Q: How does a small protein grip a surface where tryptophans, prolines and aliphatic side chains lie among arginines, so that oily and charged groups both need suitable neighbours? That is the problem posed by this site on an SRPBCC family protein.

The target sequence is: MTDQTAATPPETDSPSRISESIVIRVPPETAYAAVSDVARMGEWSPECRGAWIIGRNGPARTGMRFIGRNRARWLPWPTLCRVVEAEPGRAFAFHVSFLGIAVAGWTYRFTPLPEGCEVHEEWRDRRSGPFGMALTAVTPLVTGVVRRRARNRETMRTTLVALRDTLESGR

The starting minibinder, 69 residues long, is: MRLYSFDDSDDDNYISKKMLREIEDFLYETFRALYRFFKRNGFKGFSEEDFEEFYKLFLRIFLYSIFKD

Predicted structure:
């Protein structure tokens, strides 16, 4: 036990869901604007190189689609993403698929605090059925990531810390 | 060759020629990385040319999945 922050919750996760949170000293609207600007994901997410927005550019909106430019150590790979929630200053969420197969859901929630906001990040496994199970089995072999769940928690924490550092520096 | 069709609703289906080239380049990098991984790990059943064909096939399927959706 090396982390003593009060923001780290006890073991409430499940095999298909991981949550992390961090306090960031910016208004919730500022944190939302950064997180929902999907082209900036590569600035704080270690497994993201950015995104391409399909259709008209603009503020994130429900139904907006984008192509995630992912990286897993040395392997770039694309995903198709659809925004399912876009409430400025409150929530941003999207679903991830690969060649039509559900992969994951990401949800960010922003809670106002006197000195900034708490950013809650949740990952949810959406893989199911024979194709989803095959994707789960093949991914470590192809991407070189063997312990995906432990890696996901690590990258989620890294993302939140990088986001905080970026936003608190005024970027 | 068919142009990627953009209906009157730009919200759903617009991909610029610049963005398409970027997608193509990204996917080519993916398949180059896969080829090097297989080569490094002694998988001798696939040539570099096979991986270029895999890239072309995957690109068509990937773009189809975007426009079908």

A: The binder meets the site with two helices and stretches of loop. All structures and binding effects here come from a computer model's assessment of the interface, not from measurement. Each candidate makes one or more replacements in the current lead, the best binder so far.

Q: What does Met19Val do to the starting design?

A: It ranks about the same, so the starting design remains the current lead. Met19, in the binder's first helix, rests against target Trp52. The shorter valine keeps that contact, which suggests methionine's length is dispensable here, and binder Ile15 picks up target Ile54.

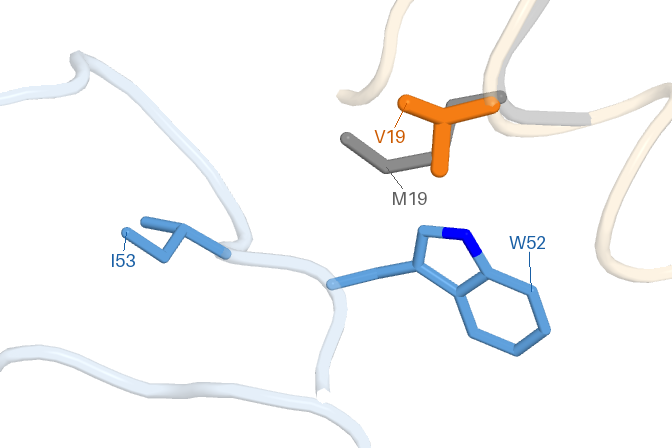
Met19Val near target Trp52 and Ile53, with the old side chain gray, the new one orange and target residues blue. Only one of the repeated predictions is pictured each time, with dashes for its possible hydrogen bonds; the description keeps to bonds found in a majority of the models.

Q: How does Arg21Glu/Asn41Arg/Ile61Leu fare?

A: It comes out ahead in the prediction and becomes the current lead. Positions 21 and 41 in the first helix make no lasting target contact before or after, and position 61 in the second only grazes target Leu99 either way. A salt bridge appears between binder Asp11 and target Arg56, but the contacts at the replaced positions don't explain the gain.

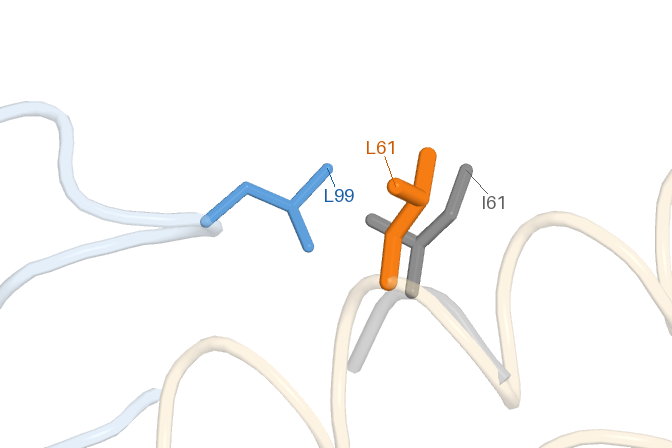
Ile61Leu beside target Leu99.

Q: What about Asp12Ala/Phe26Lys/Glu29Asp?

A: This candidate ranks far lower and is set aside. In the current lead, loop residue Asp12 pairs with target Arg61, Glu29 pairs with target Arg71, and Phe26 nestles among target Trp52, Arg69, Pro76, Trp77 and Pro78. The candidate cannot be placed reliably, so its contacts are unknown. A charged lysine plausibly suits that largely nonpolar, arginine-edged patch poorly, though the other replacements may contribute.

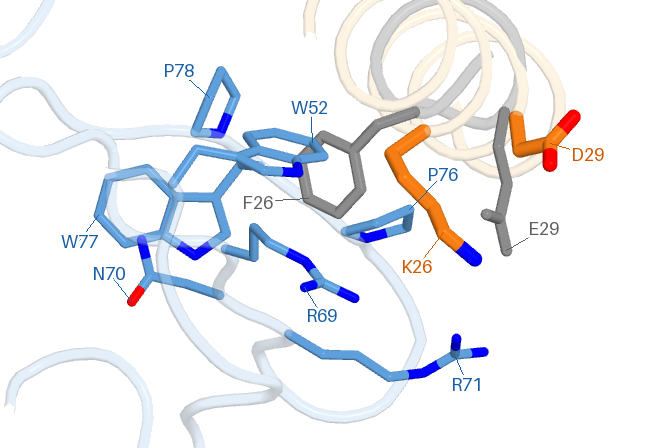
Phe26Lys/Glu29Asp, overlaid on the earlier design's pose, with target Trp52, Arg69, Arg71 and Pro76 to Pro78.

Q: And Phe26Leu/Glu29Leu/Ala33Met/Leu34Val, all in the first helix?

A: Together they are predicted to diminish binding greatly, and none is kept. Leu26 misses target Arg69 and Trp77, which the phenyl ring reaches, and Leu29 gives up the salt bridge. Met33 adds target Pro76, while Val34 loses target Trp74. Hydrophobic character alone seems insufficient along this face.

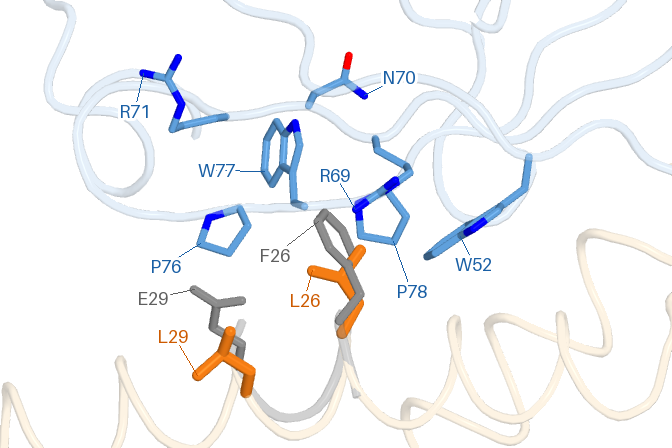
Phe26Leu/Glu29Leu with target Trp52, Arg69, Arg71 and Pro76 to Pro78.

Q: Where does Phe26Leu/Phe62Lys/Asp69Ala land?

A: It comes out far behind in the prediction, leaving the current lead in place. Leu26 lets go of target Pro76 and Trp77. Phe62, in the second helix, spans target Ile67, Pro78 and Leu99, whereas lysine keeps only Leu99, hydrogen bonding to its backbone. The binder's last residue also loses its salt bridge to target Arg82. Thinner nonpolar packing is a likely cause.

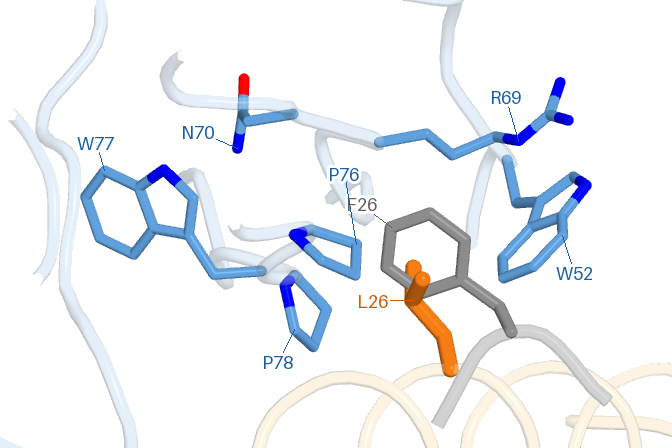
Phe26Leu among target Trp52, Arg69 and Pro76 to Pro78.

Q: What happens with Asn13Glu alone?

A: Predicted binding is essentially unchanged, and the replacement is not carried forward. This loop position trades a hydrogen bond to target Arg65 for a salt bridge with it, while binder Asp11 loses its bridge to target Arg56. The changes may offset each other.

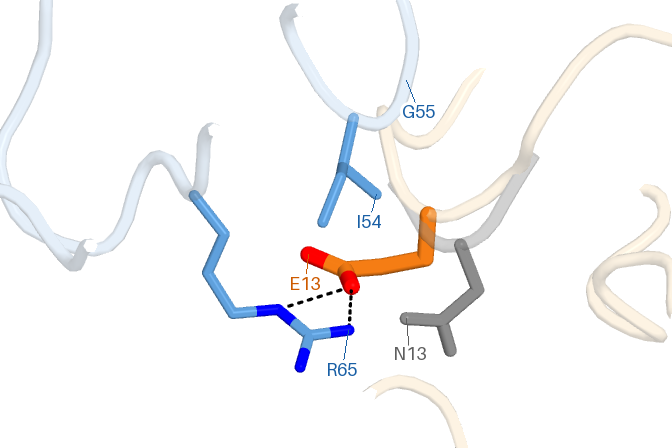
Asn13Glu near target Ile54, Gly55 and Arg65.

Q: How about Asp12Glu/Met19Thr/Ser65Gln?

A: It ranks about level with the current lead, which stays. Glu12 loses the bridge to target Arg61, while Thr19 still lies against target Trp52. In the second helix, Gln65 settles onto target Leu99 as binder Phe62 leaves it. The Arg61 bridge appears dispensable, at least in this combination.

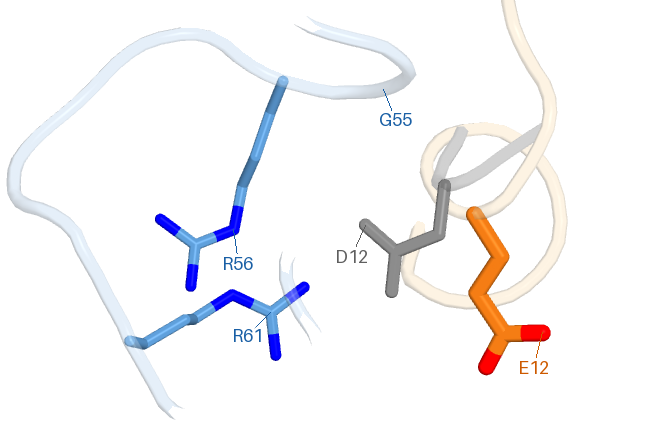
Asp12Glu near target Gly55, Arg56 and Arg61.

Q: What comes of Met19Val/Leu27Ser/Phe62Trp/Ile66Met?

A: It underperforms badly in silico and is dropped. Leu27 in the first helix leans on target Pro78, which the small, polar serine hardly reaches. Trp62 keeps the phenylalanine's partners, and Met66 in the second helix loses target Leu80. Since Met19Val is neutral in the starting design, suspicion falls on the other three, without singling one out.

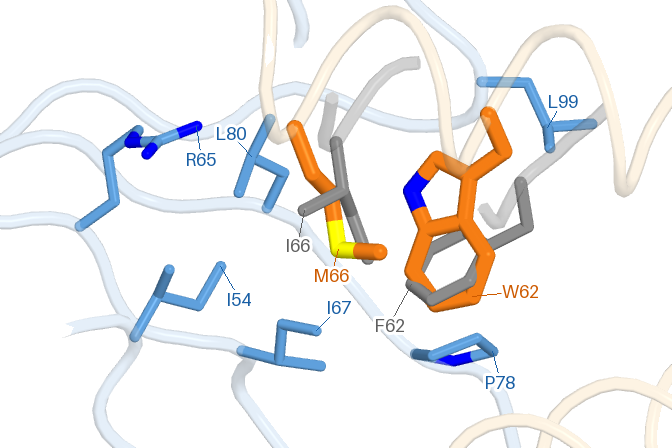
Phe62Trp/Ile66Met with target Ile54, Arg65, Ile67, Pro78, Leu80 and Leu99.

Q: And Met19Trp/Thr30Met/Phe62Val?

A: This candidate ranks far lower, so the current lead holds. Trp19 adds target Ile53, and Met30 in the first helix spreads over target Leu75, Pro76 and Trp77. Val62, however, loses target Ile67 and Pro78 and only brushes Leu99. Removing that ring may cost more than the added contacts repay.

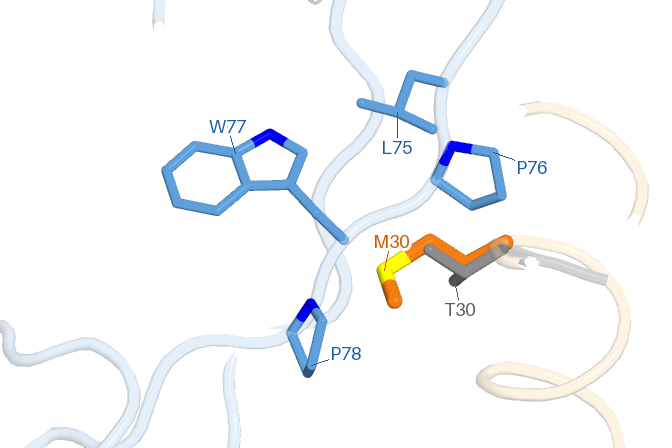
Thr30Met beside target Leu75, Pro76, Trp77 and Pro78.

Q: What does Thr30Met do by itself?

A: It is predicted to boost binding, and this candidate becomes the current lead. Threonine touches target Pro76 and hydrogen bonds to its backbone. Methionine gives up that bond but lies across both Pro76 and Trp77, and the bridge from binder Asp11 to target Arg56 disappears. A long, flexible, nonpolar side chain apparently suits this strand better. That also points to position 19 or 62 as the previous candidate's problem.

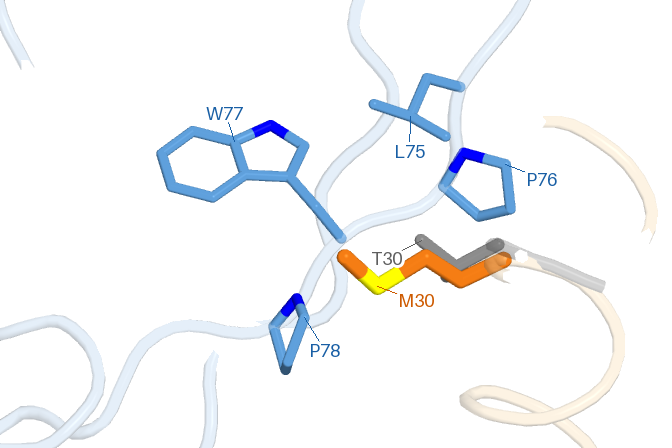
Thr30Met against the target strand from Leu75 to Pro78.

Q: How does Phe6Leu/Phe26Leu/Phe62Ile compare?

A: It falls far behind in the prediction and is discarded. Loop position 6 has no stable target contact in either form. Leu26 retains only target Trp52 and Pro78, Ile62 retains only target Leu99, and binder Ile66 slips off target Ile67 and Leu80. Branched aliphatic side chains seem unable to cover what the two rings cover.

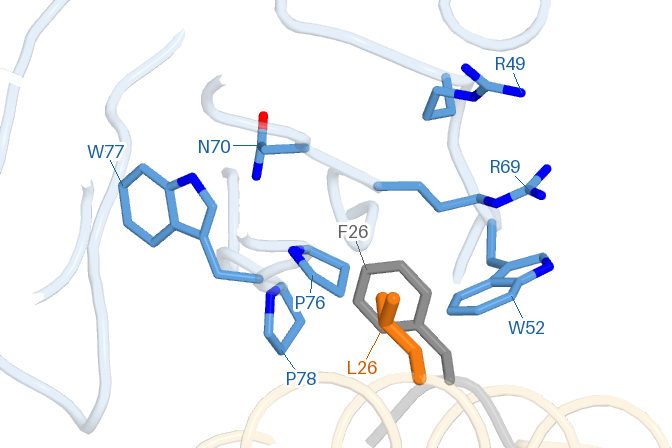
Phe26Leu with target Arg49, Trp52, Arg69 and Pro76 to Pro78.

Q: What is the result for Ser9Ala/Leu61Phe/Ile66Asn?

A: It is predicted to diminish binding sharply and is not kept. Ala9 loses a glancing loop contact with target Arg56, while Phe61 sits more fully on target Leu99. Asn66 keeps the backbone hydrogen bond to target Arg65 but leaves Ile54 and Ile67. Binder Phe58 loses target Pro78 and Phe98, and binder Phe62 loses Leu99, so the second helix may be seated less well overall.

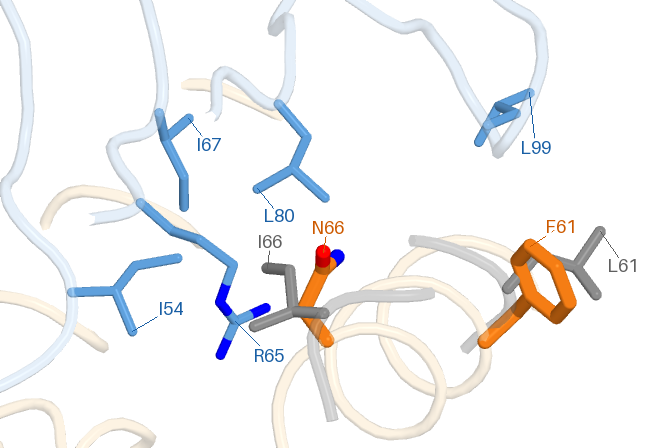
Leu61Phe/Ile66Asn with target Ile54, Arg65, Ile67, Leu80 and Leu99.

Q: And Ser9Trp/Met19Gln/Ile23Val/Phe58Leu?

A: The current lead outperforms it by a wide margin in silico and stays. Trp9 finds no steady partner, Gln19 only skims target Trp52 and Ile53, and Val23 keeps isoleucine's contacts with target Trp52 and Ile67. In the second helix, Phe58 touches target Pro78, Phe98 and Leu99, but leucine reaches only Leu99. That shorter reach is one plausible contributor.

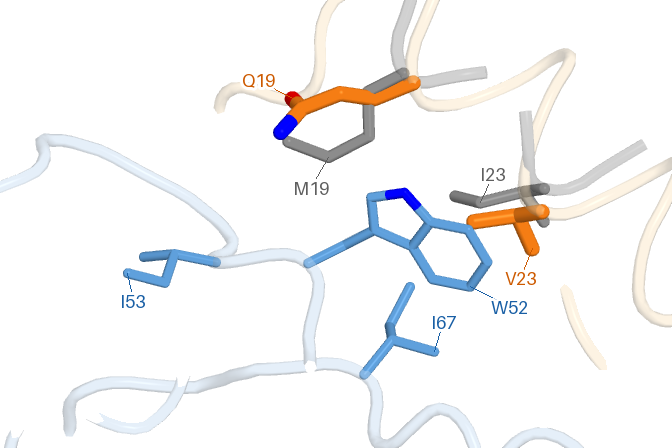
Met19Gln/Ile23Val near target Trp52, Ile53 and Ile67.

Q: What about Phe37Ile?

A: The prediction is roughly a tie, so the current lead is unchanged. Phe37, late in the first helix, rests on target Trp74, whereas isoleucine just brushes target Val142. Binder Ala33 and Leu34 also leave Trp74, while binder Arg41 gains a hydrogen bond to the backbone of target Leu141. A ring at position 37 looks optional.

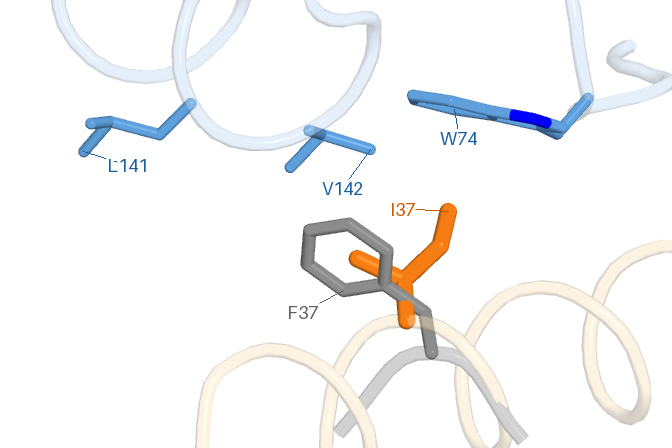
Phe37Ile with target Trp74, Leu141 and Val142.

Q: How does Tyr14Phe/Leu27Gln/Glu29Asp/Phe58Met do?

A: It ranks far lower and is set aside. Loop position 14 keeps its hydrogen bond to target Gly55, which involves only backbone atoms. Gln27 scarcely meets target Pro78, the shorter Asp29 loses the bridge to target Arg71, and Met58 loses target Pro78 and Phe98. Withdrawal of both helices from Pro78 could account for much of the drop.

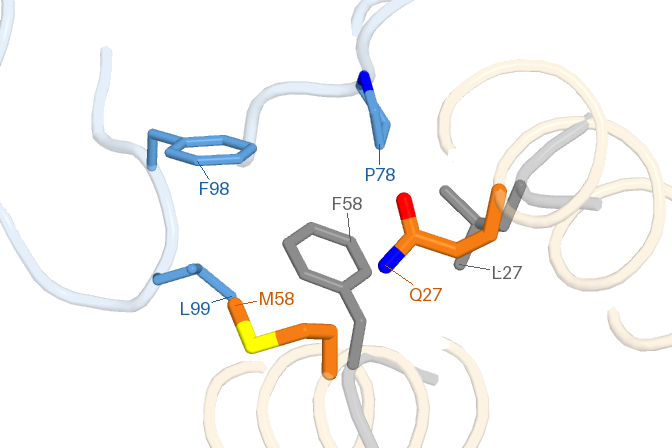
Leu27Gln/Phe58Met near target Pro78, Phe98 and Leu99.

Q: Where does Leu27Ile/Phe37Glu/Ser65Glu/Ile66Val stand?

A: It outperforms the current lead in silico and takes its place. Ile27 stays on target Pro78, which binder Met30 now reaches too. Glu37 still lies against target Trp74, and Glu65 extends from target Leu99 to Gly100. Val66 keeps the backbone hydrogen bond to target Arg65 but sheds the packing on Ile54, Ile67 and Leu80, so that packing seems inessential. Added negative charge may suit an arginine-rich site, though no new salt bridge appears and no single replacement can take the credit.

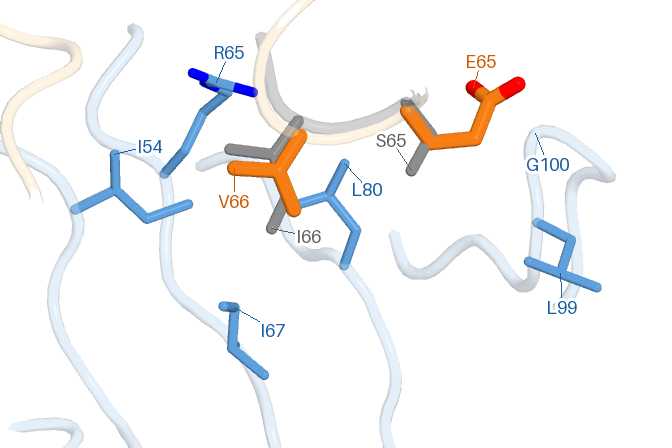
Ser65Glu/Ile66Val with target Ile54, Arg65, Ile67, Leu80, Leu99 and Gly100.

Q: What does Ile15Ser/Glu22Arg/Phe58Leu do?

A: It comes out behind in the prediction and is not adopted. Ser15 loses the loop's contact with target Ile54. Arg22 still lies on target Trp52 but lacks glutamate's hydrogen bond, and Leu58 again keeps only target Leu99. The backbone bond from binder Tyr14 to target Gly55 also goes. Any of these losses could matter.

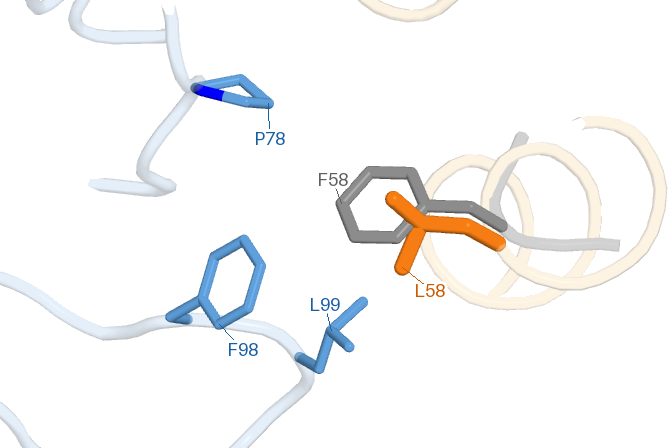
Phe58Leu beside target Pro78, Phe98 and Leu99.

Q: Which design is best overall?

A: It is the current lead, which ranks far higher than the start and carries Arg21Glu/Leu27Ile/Thr30Met/Phe37Glu/Asn41Arg/Ile61Leu/Ser65Glu/Ile66Val. Its interface is predicted with confidence.

Its sequence is: MRLYSFDDSDDDNYISKKMLEEIEDFIYEMFRALYREFKRRGFKGFSEEDFEEFYKLFLRLFLYEVFKD

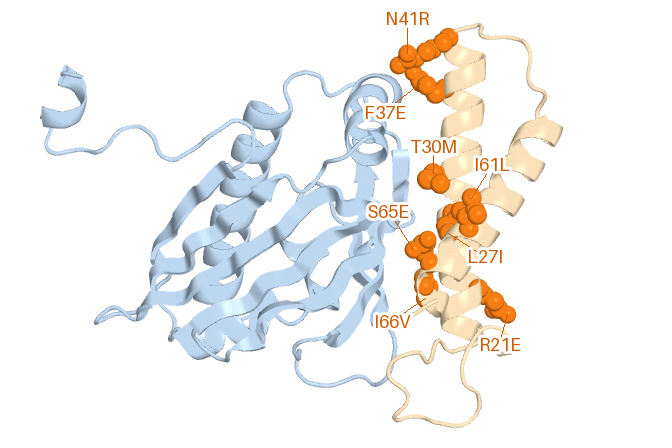
The whole final complex, with the target pale blue, the binder pale orange and side chains that differ from the start as orange spheres.

Q: What does this target want from a binder?

A: The predictions favor broad nonpolar coverage of the target strand from Leu75 to Pro78 and of nearby Trp52, Ile67, Phe98 and Leu99. Binder Phe26, Phe58 and Phe62 appear to carry that interface. Every candidate replacing one ranks lower, although each includes other replacements. Methionine at binder position 30 is the one gain shown in isolation, and position 27 does best with leucine or isoleucine against target Pro78.

Around that core, the favored design holds target Trp52 with Glu22 and Ile23, pairs Glu29 with a target arginine (Arg49 in the final complex), and keeps backbone hydrogen bonds at binder positions 14 and 66. The edges are more forgiving: position 19 accepts valine or threonine, and position 37 accepts isoleucine or glutamate, some of these only seen in combination.

The predictions argue against exchanging the three central phenylalanines, making position 27 polar, or shortening or neutralizing Glu29. They also caution against expecting an extra peripheral contact to make up for lost packing at the centre.